# Designing a minibinder for a cyanobacterial DUF4365 domain-containing protein

The target, a DUF4365 domain-containing protein from Cyanobacteriota: MEAVMKRDLDYFIGERAEHLAIVYLTRSQDLVVERMKADYGLDMLVTILRDKLPTGRVFGVHIKGRDKAFKDIQQEASLVLSDQEKKYFQDLPFPVCVLFFTMDDDRGYYRWLKYPSESNQSLHILENNQWRSLDQEQVSQIIAEVNAWYNRKHQSAA

The starting binder: RYSRHFISGFSPKRLPKLVRLMMKVSQASRSDRRAFRELVRFLRRNGLSDDEARDFANLYLRQ

Structure prediction before any mutation:
């Protein structure tokens, strides 16, 4: 395979993965998805709605894709971040999840990268988190966990 | 509690700056309101009312 053909394939994978992310996320009527190109892999900013109106609450999305379906995503998928990427994501003031799409079967998976933990007000990078299938129920769960984090943050104000 | 959809009508190139300003607000001490005012000003220039901009920026103030 020529280097030019490989670069073209990687471009298609990336573009298709971003479009799949939009399709999967916009199954929810409670989200607005905006594509962006941050230097460090923040690919989307997603706004949470209530009663069709923005709430100011957001989460970030880092997108990955590949051609072949997973046999076992837990063994085959890894998330490796450079020191610069870790610092960037650590400084973000909102939760971040990773969406991973496989082009052979158009399947989606997610995990948290910057987790909205119940146990503290700050968000922490998770390097070891299990992948889950991305479906409507899981999108609803993502929204619920983000909203819960913002609710706790509000309650902790002095 | 509602703010206007802050990315509705924003130029896509402005979103990285929005995120950077949100980071600054979240990192500033509570007594230092310079980052907060900068974010509010940015949001107003991009279509939010003063109340909407302040409500949004308040979400990201350091606890």
């Amino acid at each position: 395979m020529e280097a030019v053909m490989k670069r073209d394939l990687d471009y298609f994978i990336g573009e298709r993965a971003e479009h799949l992310a939009i399709v999967y996320l916009t199954r929810s009527q409670d989200l607005v998805v905006e594509r962006m190109k941050a230097d460090y892999g923040l690919d989307m900013l997603v706004t949470i709605l209530r009663d069709k109106l923005p709430t100011g609450r957001v989460f970030g999305v880092h997108i990955k894709g590949r051609d072949k379906a997973f046999k076992d995503i837990q063994q085959e998928a890894s998330l490796v971040l450079s020191d610069q990427e870790k610092k960037y994501f650590q400084d973000l003031p909102f939760p971040v999840c990773v969406l991973f799409f496989t082009m052979d079967d158009d399947r989606g998976y997610y995990r948290w990268l910057k987790y909205p933990s119940e146990s503290n007000q700050s968000l922490h990078i998770l390097e070891n988190n299990q992948w889950r299938s991305l479906d409507q129920e899981q999108v609803s769960q993502i929204i619920a966990e983000v909203n819960a984090w913002y609710n706790r943050k509000h309650q902790s104000a002095a | 509690r509602y703010s206007r959809h802050f990315i509705s009508g924003f130029s896509p190139k402005r979103l990285p700056k929005l995120v950077r300003l949100m980071m600054k607000v979240s990192q500033a001490s509570r007594s230092d309101r310079r980052a907060f005012r900068e974010l509010v000003r940015f949001l107003r220039r991009n279509g939010l009312s003063d109340d909407e901009a302040r409500d949004f920026a308040n979400l990201y103030l350091r606890q």

Nothing here comes from a binding measurement; all structures and outcomes are predictions.

## The N-terminal loop and the helical contacts

How would binding shift if the binder took on Arg1Gln and Ser3Trp?

Result: It would likely weaken. The binder's Trp3 rests against the target's Pro54, which serine only grazed, while neither residue at position 1 makes steady contact. The added contact does not explain the decline. Only improvements are carried forward, so the starting binder remains the best design so far.

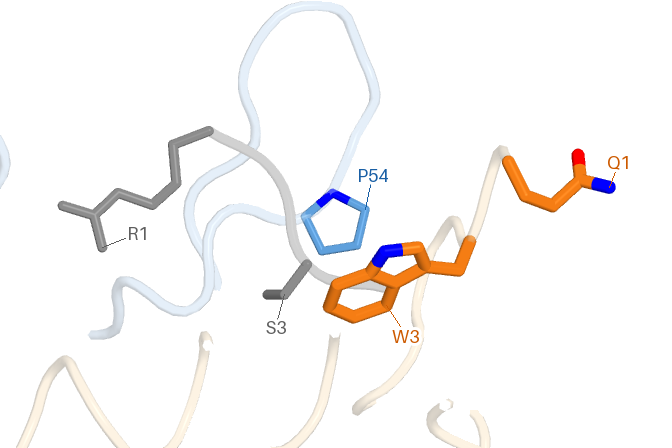
Ser3Trp and Arg1Gln near Pro54, with the old binder overlaid on the new pose, old side chains gray, new ones orange and target residues blue. Dashes in these pictures mark polar contacts in a single prediction; the text counts only contacts that most of the models share.

Suppose only predicted gains are worth making. Does a variant with Ile7Arg, Met23Tyr, Leu59Pro and Gln63Thr qualify?

Result: It doesn't; predicted binding falls sharply, and no reliable pose emerges. The original residues touch the target's Glu34 (Ile7), Tyr88, Asp91 and Leu92 (Met23), Gly56 and Lys153 (Leu59), and Ala157 (Gln63). Proline lacks a backbone NH and could disrupt the binder's helix 3, though any of the four may contribute.

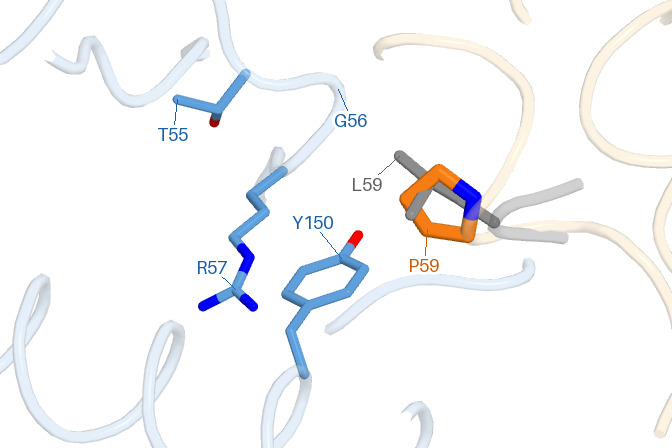
Leu59Pro beside the target's Thr55, Gly56, Arg57 and Tyr150.

What is the expected affinity change for Met22Phe with Leu61Tyr?

Result: A large decrease, with no dependable pose. The binder's Met22, in helix 1, lies against the target's Phe94, while Leu61 only brushes the target's Lys153. A rigid ring may fit poorly where flexible methionine sits.

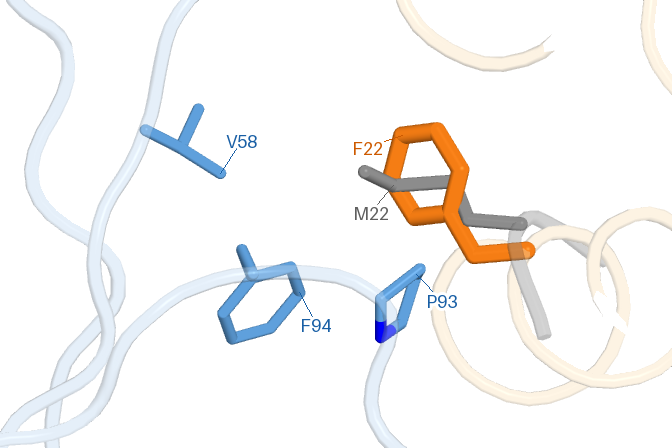
Met22Phe overlaid on the earlier pose, near the target's Val58, Pro93 and Phe94.

How does a variant with Arg1Met and Pro16Asn compare with the best design so far?

Result: It is predicted to bind more tightly, and both mutations carry forward. Met1 lies against the target's Arg50, Asp51 and Leu53, where arginine had no steady contact. In helix 1, Pro16 simply leaned on the target's Met36; Asn16 hydrogen-bonds to that residue's backbone and touches Ala38. Asparagine's amide plausibly suits the loop's exposed backbone, although the two mutations are not separated here.

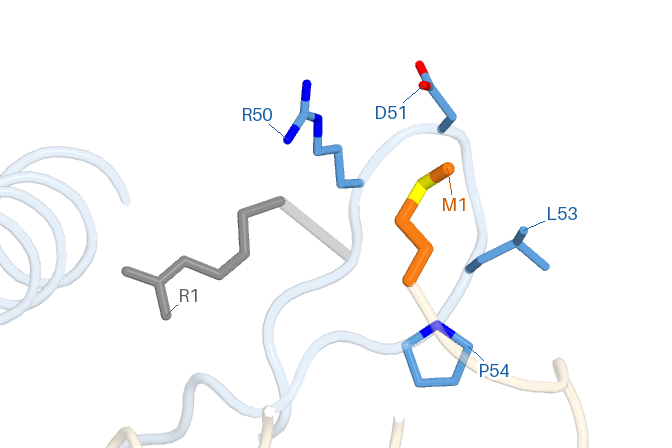
Arg1Met beside the target's Arg50, Asp51, Leu53 and Pro54, with the old binder overlaid on the new pose.

## Around the target's Pro54 and Phe94

What would Tyr2Met, Ser3Met, Ser8His and Tyr60Leu together do to binding?

Result: It would likely weaken greatly, and the pose becomes uncertain. The two serines hardly touch the target, but both tyrosines do. Tyr2 forms a backbone hydrogen bond with the target's Pro54 and covers Thr55 and Gly56. Tyr60 hydrogen-bonds to the target's Gly56 backbone and Tyr150 and leans on Pro93. Losing these rings is a plausible cause.

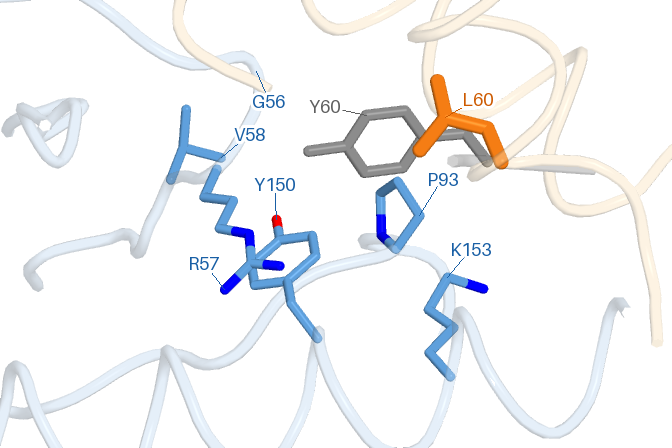
Tyr60Leu overlaid on the earlier pose, near the target's Gly56, Pro93 and Tyr150.

On a budget reserved for predicted improvements, do Tyr2Phe, Phe6Leu, Ile7Phe and Phe10Trp earn a place?

Result: They do; predicted binding rises, and all four join the best design so far. Phe2 keeps tyrosine's contacts and also settles against the target's Pro54, as does Leu6, where phenylalanine only skimmed it. Phe7 remains marginal, and Trp10 has no steady contact. Elsewhere, Leu61 and Gln63 engage the target's Lys153, while Met1 and Val19 loosen from the target's Arg50 and Leu45, respectively. Nonpolar cover for the proline ring may help, but no mutation is isolated.

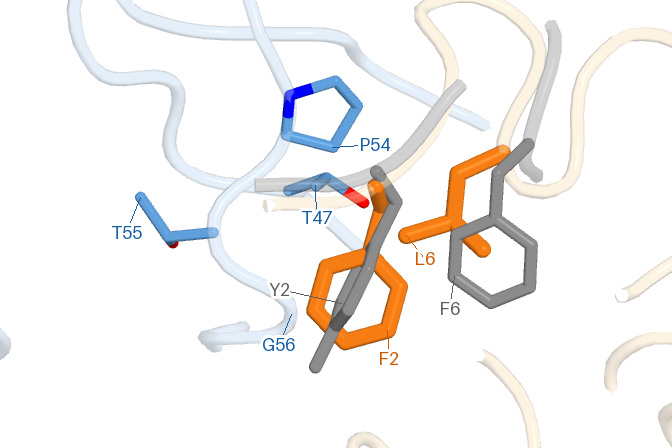
Tyr2Phe and Phe6Leu around the target's Thr47, Pro54, Thr55 and Gly56.

What affinity change is expected from Arg4Lys, Leu18Phe, Val19Tyr and Gln27Ile?

Result: A steep drop, without a trustworthy pose. Arg4 and Leu18 are peripheral, whereas Val19 nestles among the target's Met36, Leu42 and Phe94, and Gln27 hydrogen-bonds to the target's Asp91. Tyrosine may crowd that nonpolar patch, and isoleucine's side chain cannot supply the bond.

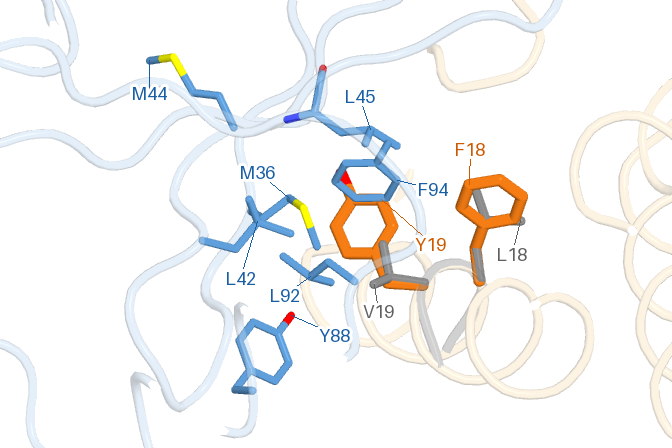
Val19Tyr and Leu18Phe overlaid on the earlier pose, near the target's Met36, Leu42, Leu45 and Phe94.

How does a variant with Leu6Ile and Leu59Tyr bind relative to the best design so far?

Result: Far more weakly, by prediction, and its placement is unresolved. Leu6 covers the target's Pro54, while Leu59 sits against the target's Gly56 and makes a backbone hydrogen bond to Lys153. The isoleucine swap is conservative, so the bulky tyrosine is the likelier problem.

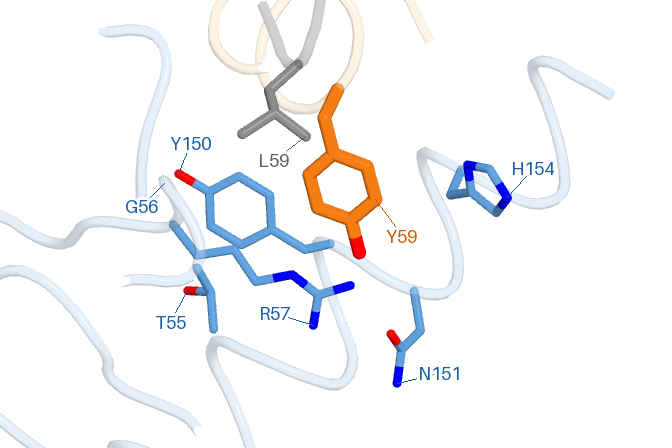
Leu59Tyr overlaid on the earlier pose, near the target's Gly56, Arg57, Tyr150 and His154.

## Helix 1 and the target's Met36 loop

How would binding respond to Met1Gln and Asn16Phe?

Result: It would probably weaken. Gln1 touches the target's Leu53, which Met1 by now only grazes. In the best design so far, Asn16 contacts the target's Met36 and Ala38 and bonds to the Lys37 backbone. Phe16 keeps only Ala38, suggesting that a ring cannot replace the amide.

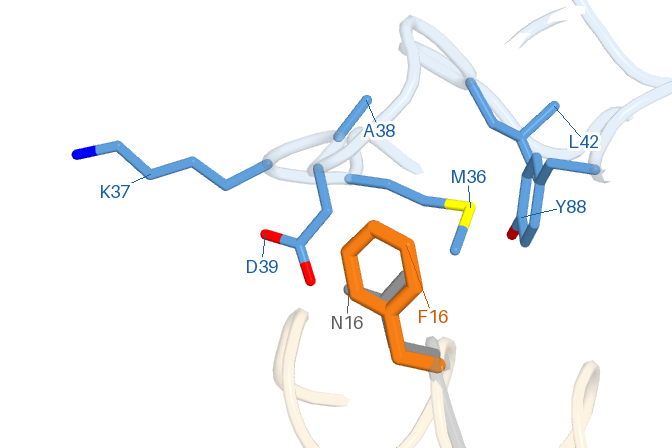
Asn16Phe beside the target's Met36, Lys37 and Ala38.

If only predicted gains count, does Met1Gln with Pro12Gly qualify?

Result: It doesn't; predicted binding is about flat. Position 1 stays marginal, and Gly12 gives up most of proline's contact with the target's Met36. Met1Gln appears tolerable, which points to position 16 in the previous variant.

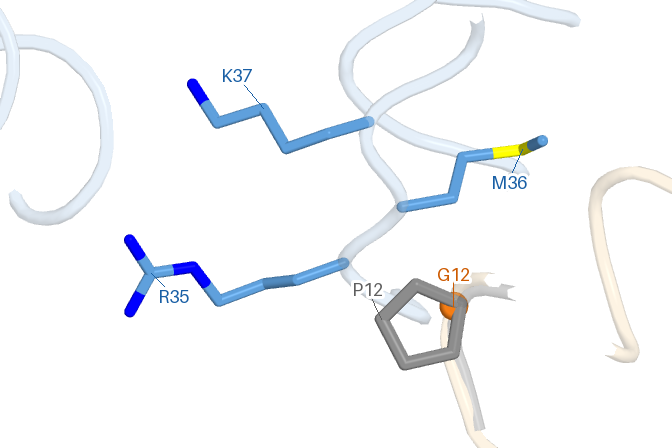
Pro12Gly beside the target's Arg35, Met36 and Lys37.

What is the expected affinity change for Arg4Gln with Leu15Phe?

Result: None to speak of. Gln4 is as peripheral as arginine. Phe15 extends leucine's contact with the target's Met36 to Glu34 and Leu45, and the binder's Phe7 and Pro12 also gain contacts. These additions bring no evident benefit, so Leu15 stays.

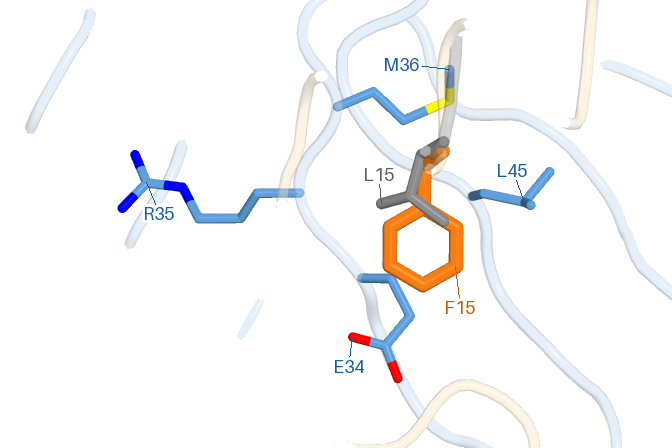
Leu15Phe among the target's Glu34, Arg35, Met36 and Leu45.

How does a variant with Asn16Pro and Val19Ile measure up to the best design so far?

Result: It is modelled to bind more weakly. Pro16 touches the target's Met36 but loses Ala38 and the bond to Lys37. Ile19 keeps the target's Met36 and Phe94 but loses Leu42, and the binder's Ser26 leaves the target's Pro93. The missing hydrogen bond is again a plausible cost.

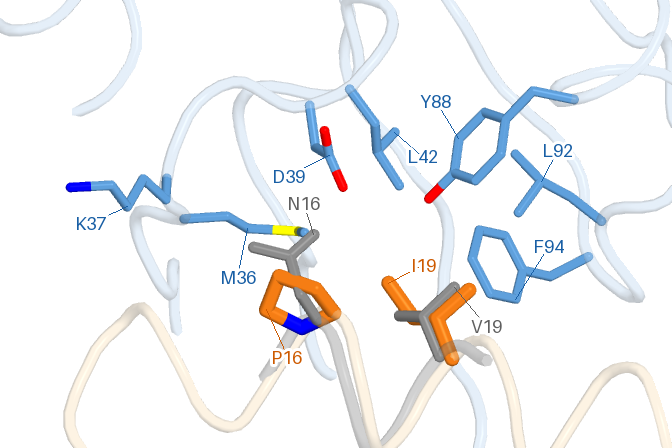
Val19Ile and Asn16Pro near the target's Met36, Lys37, Leu42 and Phe94.

Which way would binding move with Arg4Glu, Leu6Tyr, Pro12Tyr and Gln27Thr?

Result: It would likely weaken. Tyr6 still covers the target's Pro54, and Tyr12 spreads from the target's Met36 onto Arg35 and Lys37. However, Glu4 has no steady contact, Thr27 loses the bond to the target's Asp91, and the unchanged Phe2 releases the target's Pro54 and Thr55. Those losses may outweigh the broader contact.

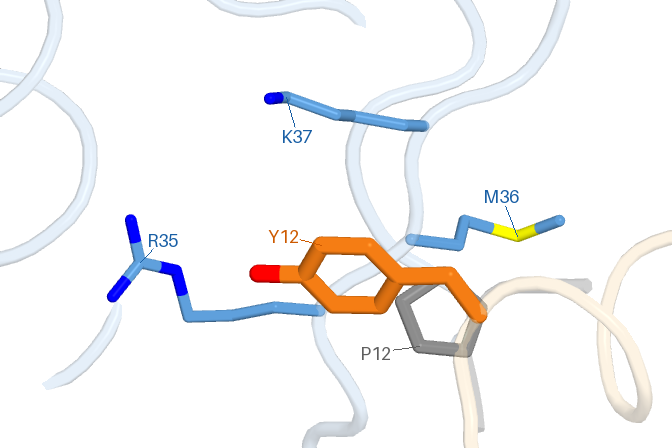
Pro12Tyr beside the target's Arg35, Met36 and Lys37.

## The binder's two ends and the central contacts

With room only for predicted improvements, do Met1Gln, Val19Ile, Leu61Ala and Gln63Asn make the cut?

Result: They don't; predicted binding hardly moves. Gln1 touches the target's Leu53, and Ile19 again loses the target's Leu42. Ala61 drops the bond to the target's Lys153, and position 63 shifts from that lysine to Ala157. Isoleucine seems acceptable at 19, further implicating Asn16Pro in their earlier pairing.

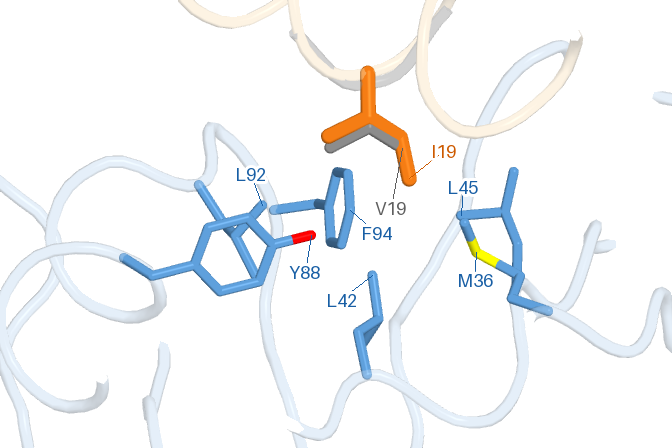
Val19Ile among the target's Met36, Leu42, Leu92 and Phe94.

What should be expected of affinity with Phe2Tyr, Leu6Ile, Met23Phe and Leu61Tyr?

Result: A decrease. Tyr2 and Ile6 still cover the target's Pro54, although the backbone bond from position 2 disappears. Phe23 keeps the target's Asp91 but loses Tyr88 and Leu92, perhaps fitting less well than methionine. Tyr61 retains its bond to the target's Lys153. Elsewhere, the binder's His5 gains contacts while Val19, Ser26 and Gln63 lose some. Since a pose survives with Leu6Ile and Leu61Tyr, their earlier partners, Leu59Tyr and Met22Phe, look more suspect.

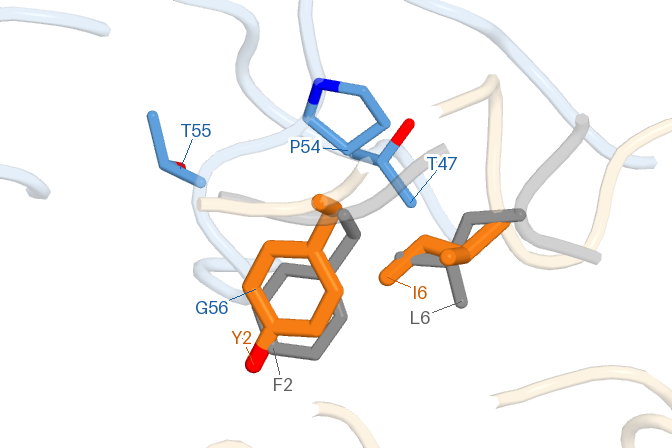
Phe2Tyr and Leu6Ile around the target's Thr47, Pro54, Thr55 and Gly56.

How does a variant with Ser8Gly and Asn16Gly bind beside the best design so far?

Result: More weakly, according to the prediction. Position 8 just brushes the target's Glu34 either way, though Leu15 now reaches it. Gly16 loses the hydrogen bond and only skims the target's Met36 and Lys37. Like phenylalanine and proline, glycine has no side-chain amide to offer.

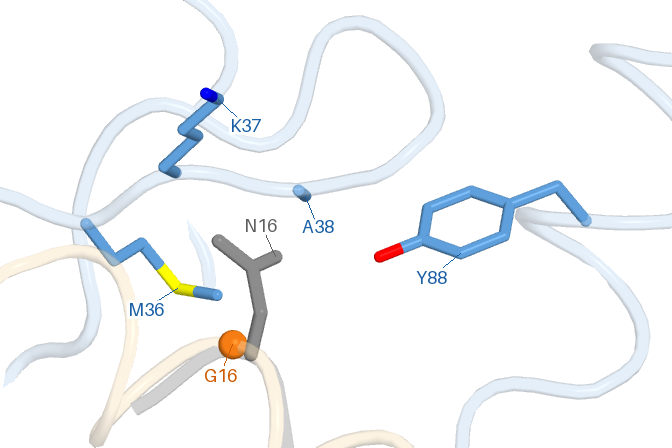
Asn16Gly beside the target's Met36, Lys37 and Ala38.

How would binding shift with Val19Met and Tyr60Phe?

Result: It would likely weaken severely, leaving no credible pose. Methionine may be too long for valine's place among the target's Met36, Leu42 and Phe94. Phenylalanine lacks the hydroxyl that Tyr60 can offer the target's Gly56 and Tyr150. Either or both could be responsible.

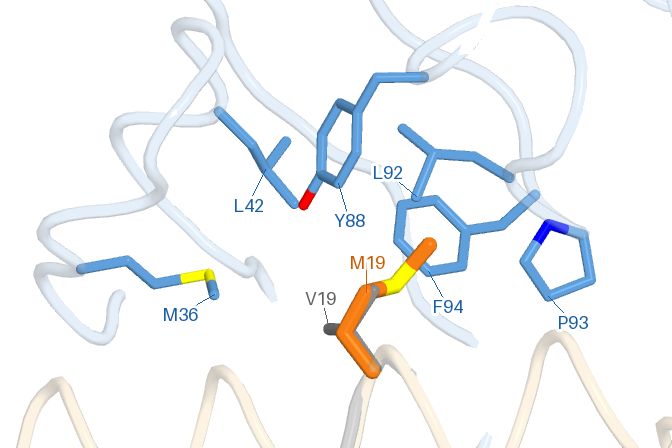
Val19Met overlaid on the earlier pose, near the target's Met36, Leu42, Leu92 and Phe94.

Would Pro12Lys with Gln63Asn justify a budget meant for predicted gains?

Result: No; predicted binding stays about level. Lys12 touches the target's Met36 as proline does, while the shorter Asn63 trades firm contact with the target's Lys153 for glancing ones nearby. Both positions seem forgiving.

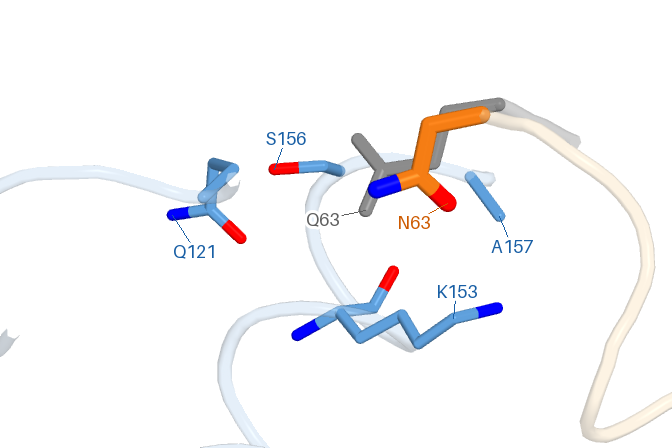
Gln63Asn near the target's Gln121, Lys153, Ser156 and Ala157.

What affinity change is expected for Phe2Val, Leu6Val, Phe56Gln and Leu59Gln?

Result: A large decrease. Both valines lose steady contact with the target's Pro54 loop. Both glutamines hydrogen-bond to the target's Gly56 backbone, and Gln59 touches Tyr150, but the binder's Tyr60 loses its own bond to that glycine. Binder positions 59, 61 and 63 also release the target's Lys153. New polar bonds apparently cannot make up for the lost nonpolar cover and displaced contacts.

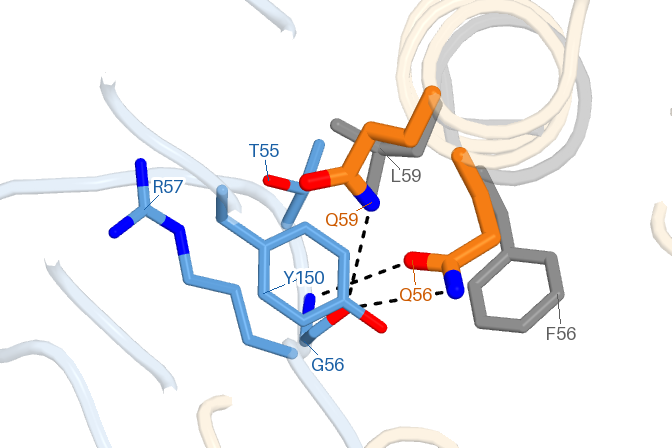
Leu59Gln and Phe56Gln beside the target's Thr55, Gly56, Arg57 and Tyr150.

## The whole interface

The best design overall carries Arg1Met, Tyr2Phe, Phe6Leu, Ile7Phe, Phe10Trp and Pro16Asn. It is predicted to bind far better than the starting binder, with a confidently modelled interface.

Its sequence: MFSRHLFSGWSPKRLNKLVRLMMKVSQASRSDRRAFRELVRFLRRNGLSDDEARDFANLYLRQ

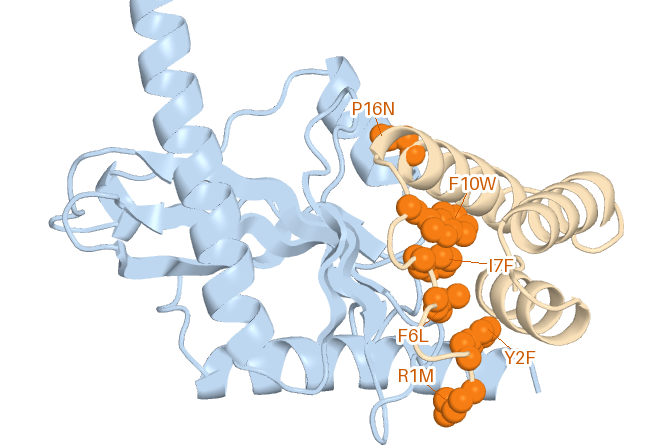
The final complex, with the target pale blue, the binder pale orange and side chains that differ from the start as orange spheres.

What does this target want from a binder?

The predictions favor nonpolar cover with a few well-placed hydrogen bonds, though every preference is inferred from combined mutations. The target's Pro54–Gly56 loop suits an aromatic residue at binder position 2 and leucine at 6. In helix 3, the favored residues are Phe56, Leu59 and Tyr60, whose hydroxyl can bond to the target's Gly56 and Tyr150.

In helix 1, the clearest preference is Asn16, a small amide reaching the backbone of the target's Met36 loop. Position 19 suits compact valine or isoleucine against the target's Met36 and Phe94. Flexible methionines at 22 and 23 cover the target's Phe94 and Tyr88, respectively, and Gln27 supplies a polar partner for its Asp91.

Binder positions 1, 12, 15, 61 and 63 tolerate some change. The predictions argue against long or bulky residues at 19, rings at 22 and 23, valines at 2 and 6, and replacing Asn16, Leu59 or Tyr60. Extra contacts at the edges are not, by themselves, a sign of tighter predicted binding.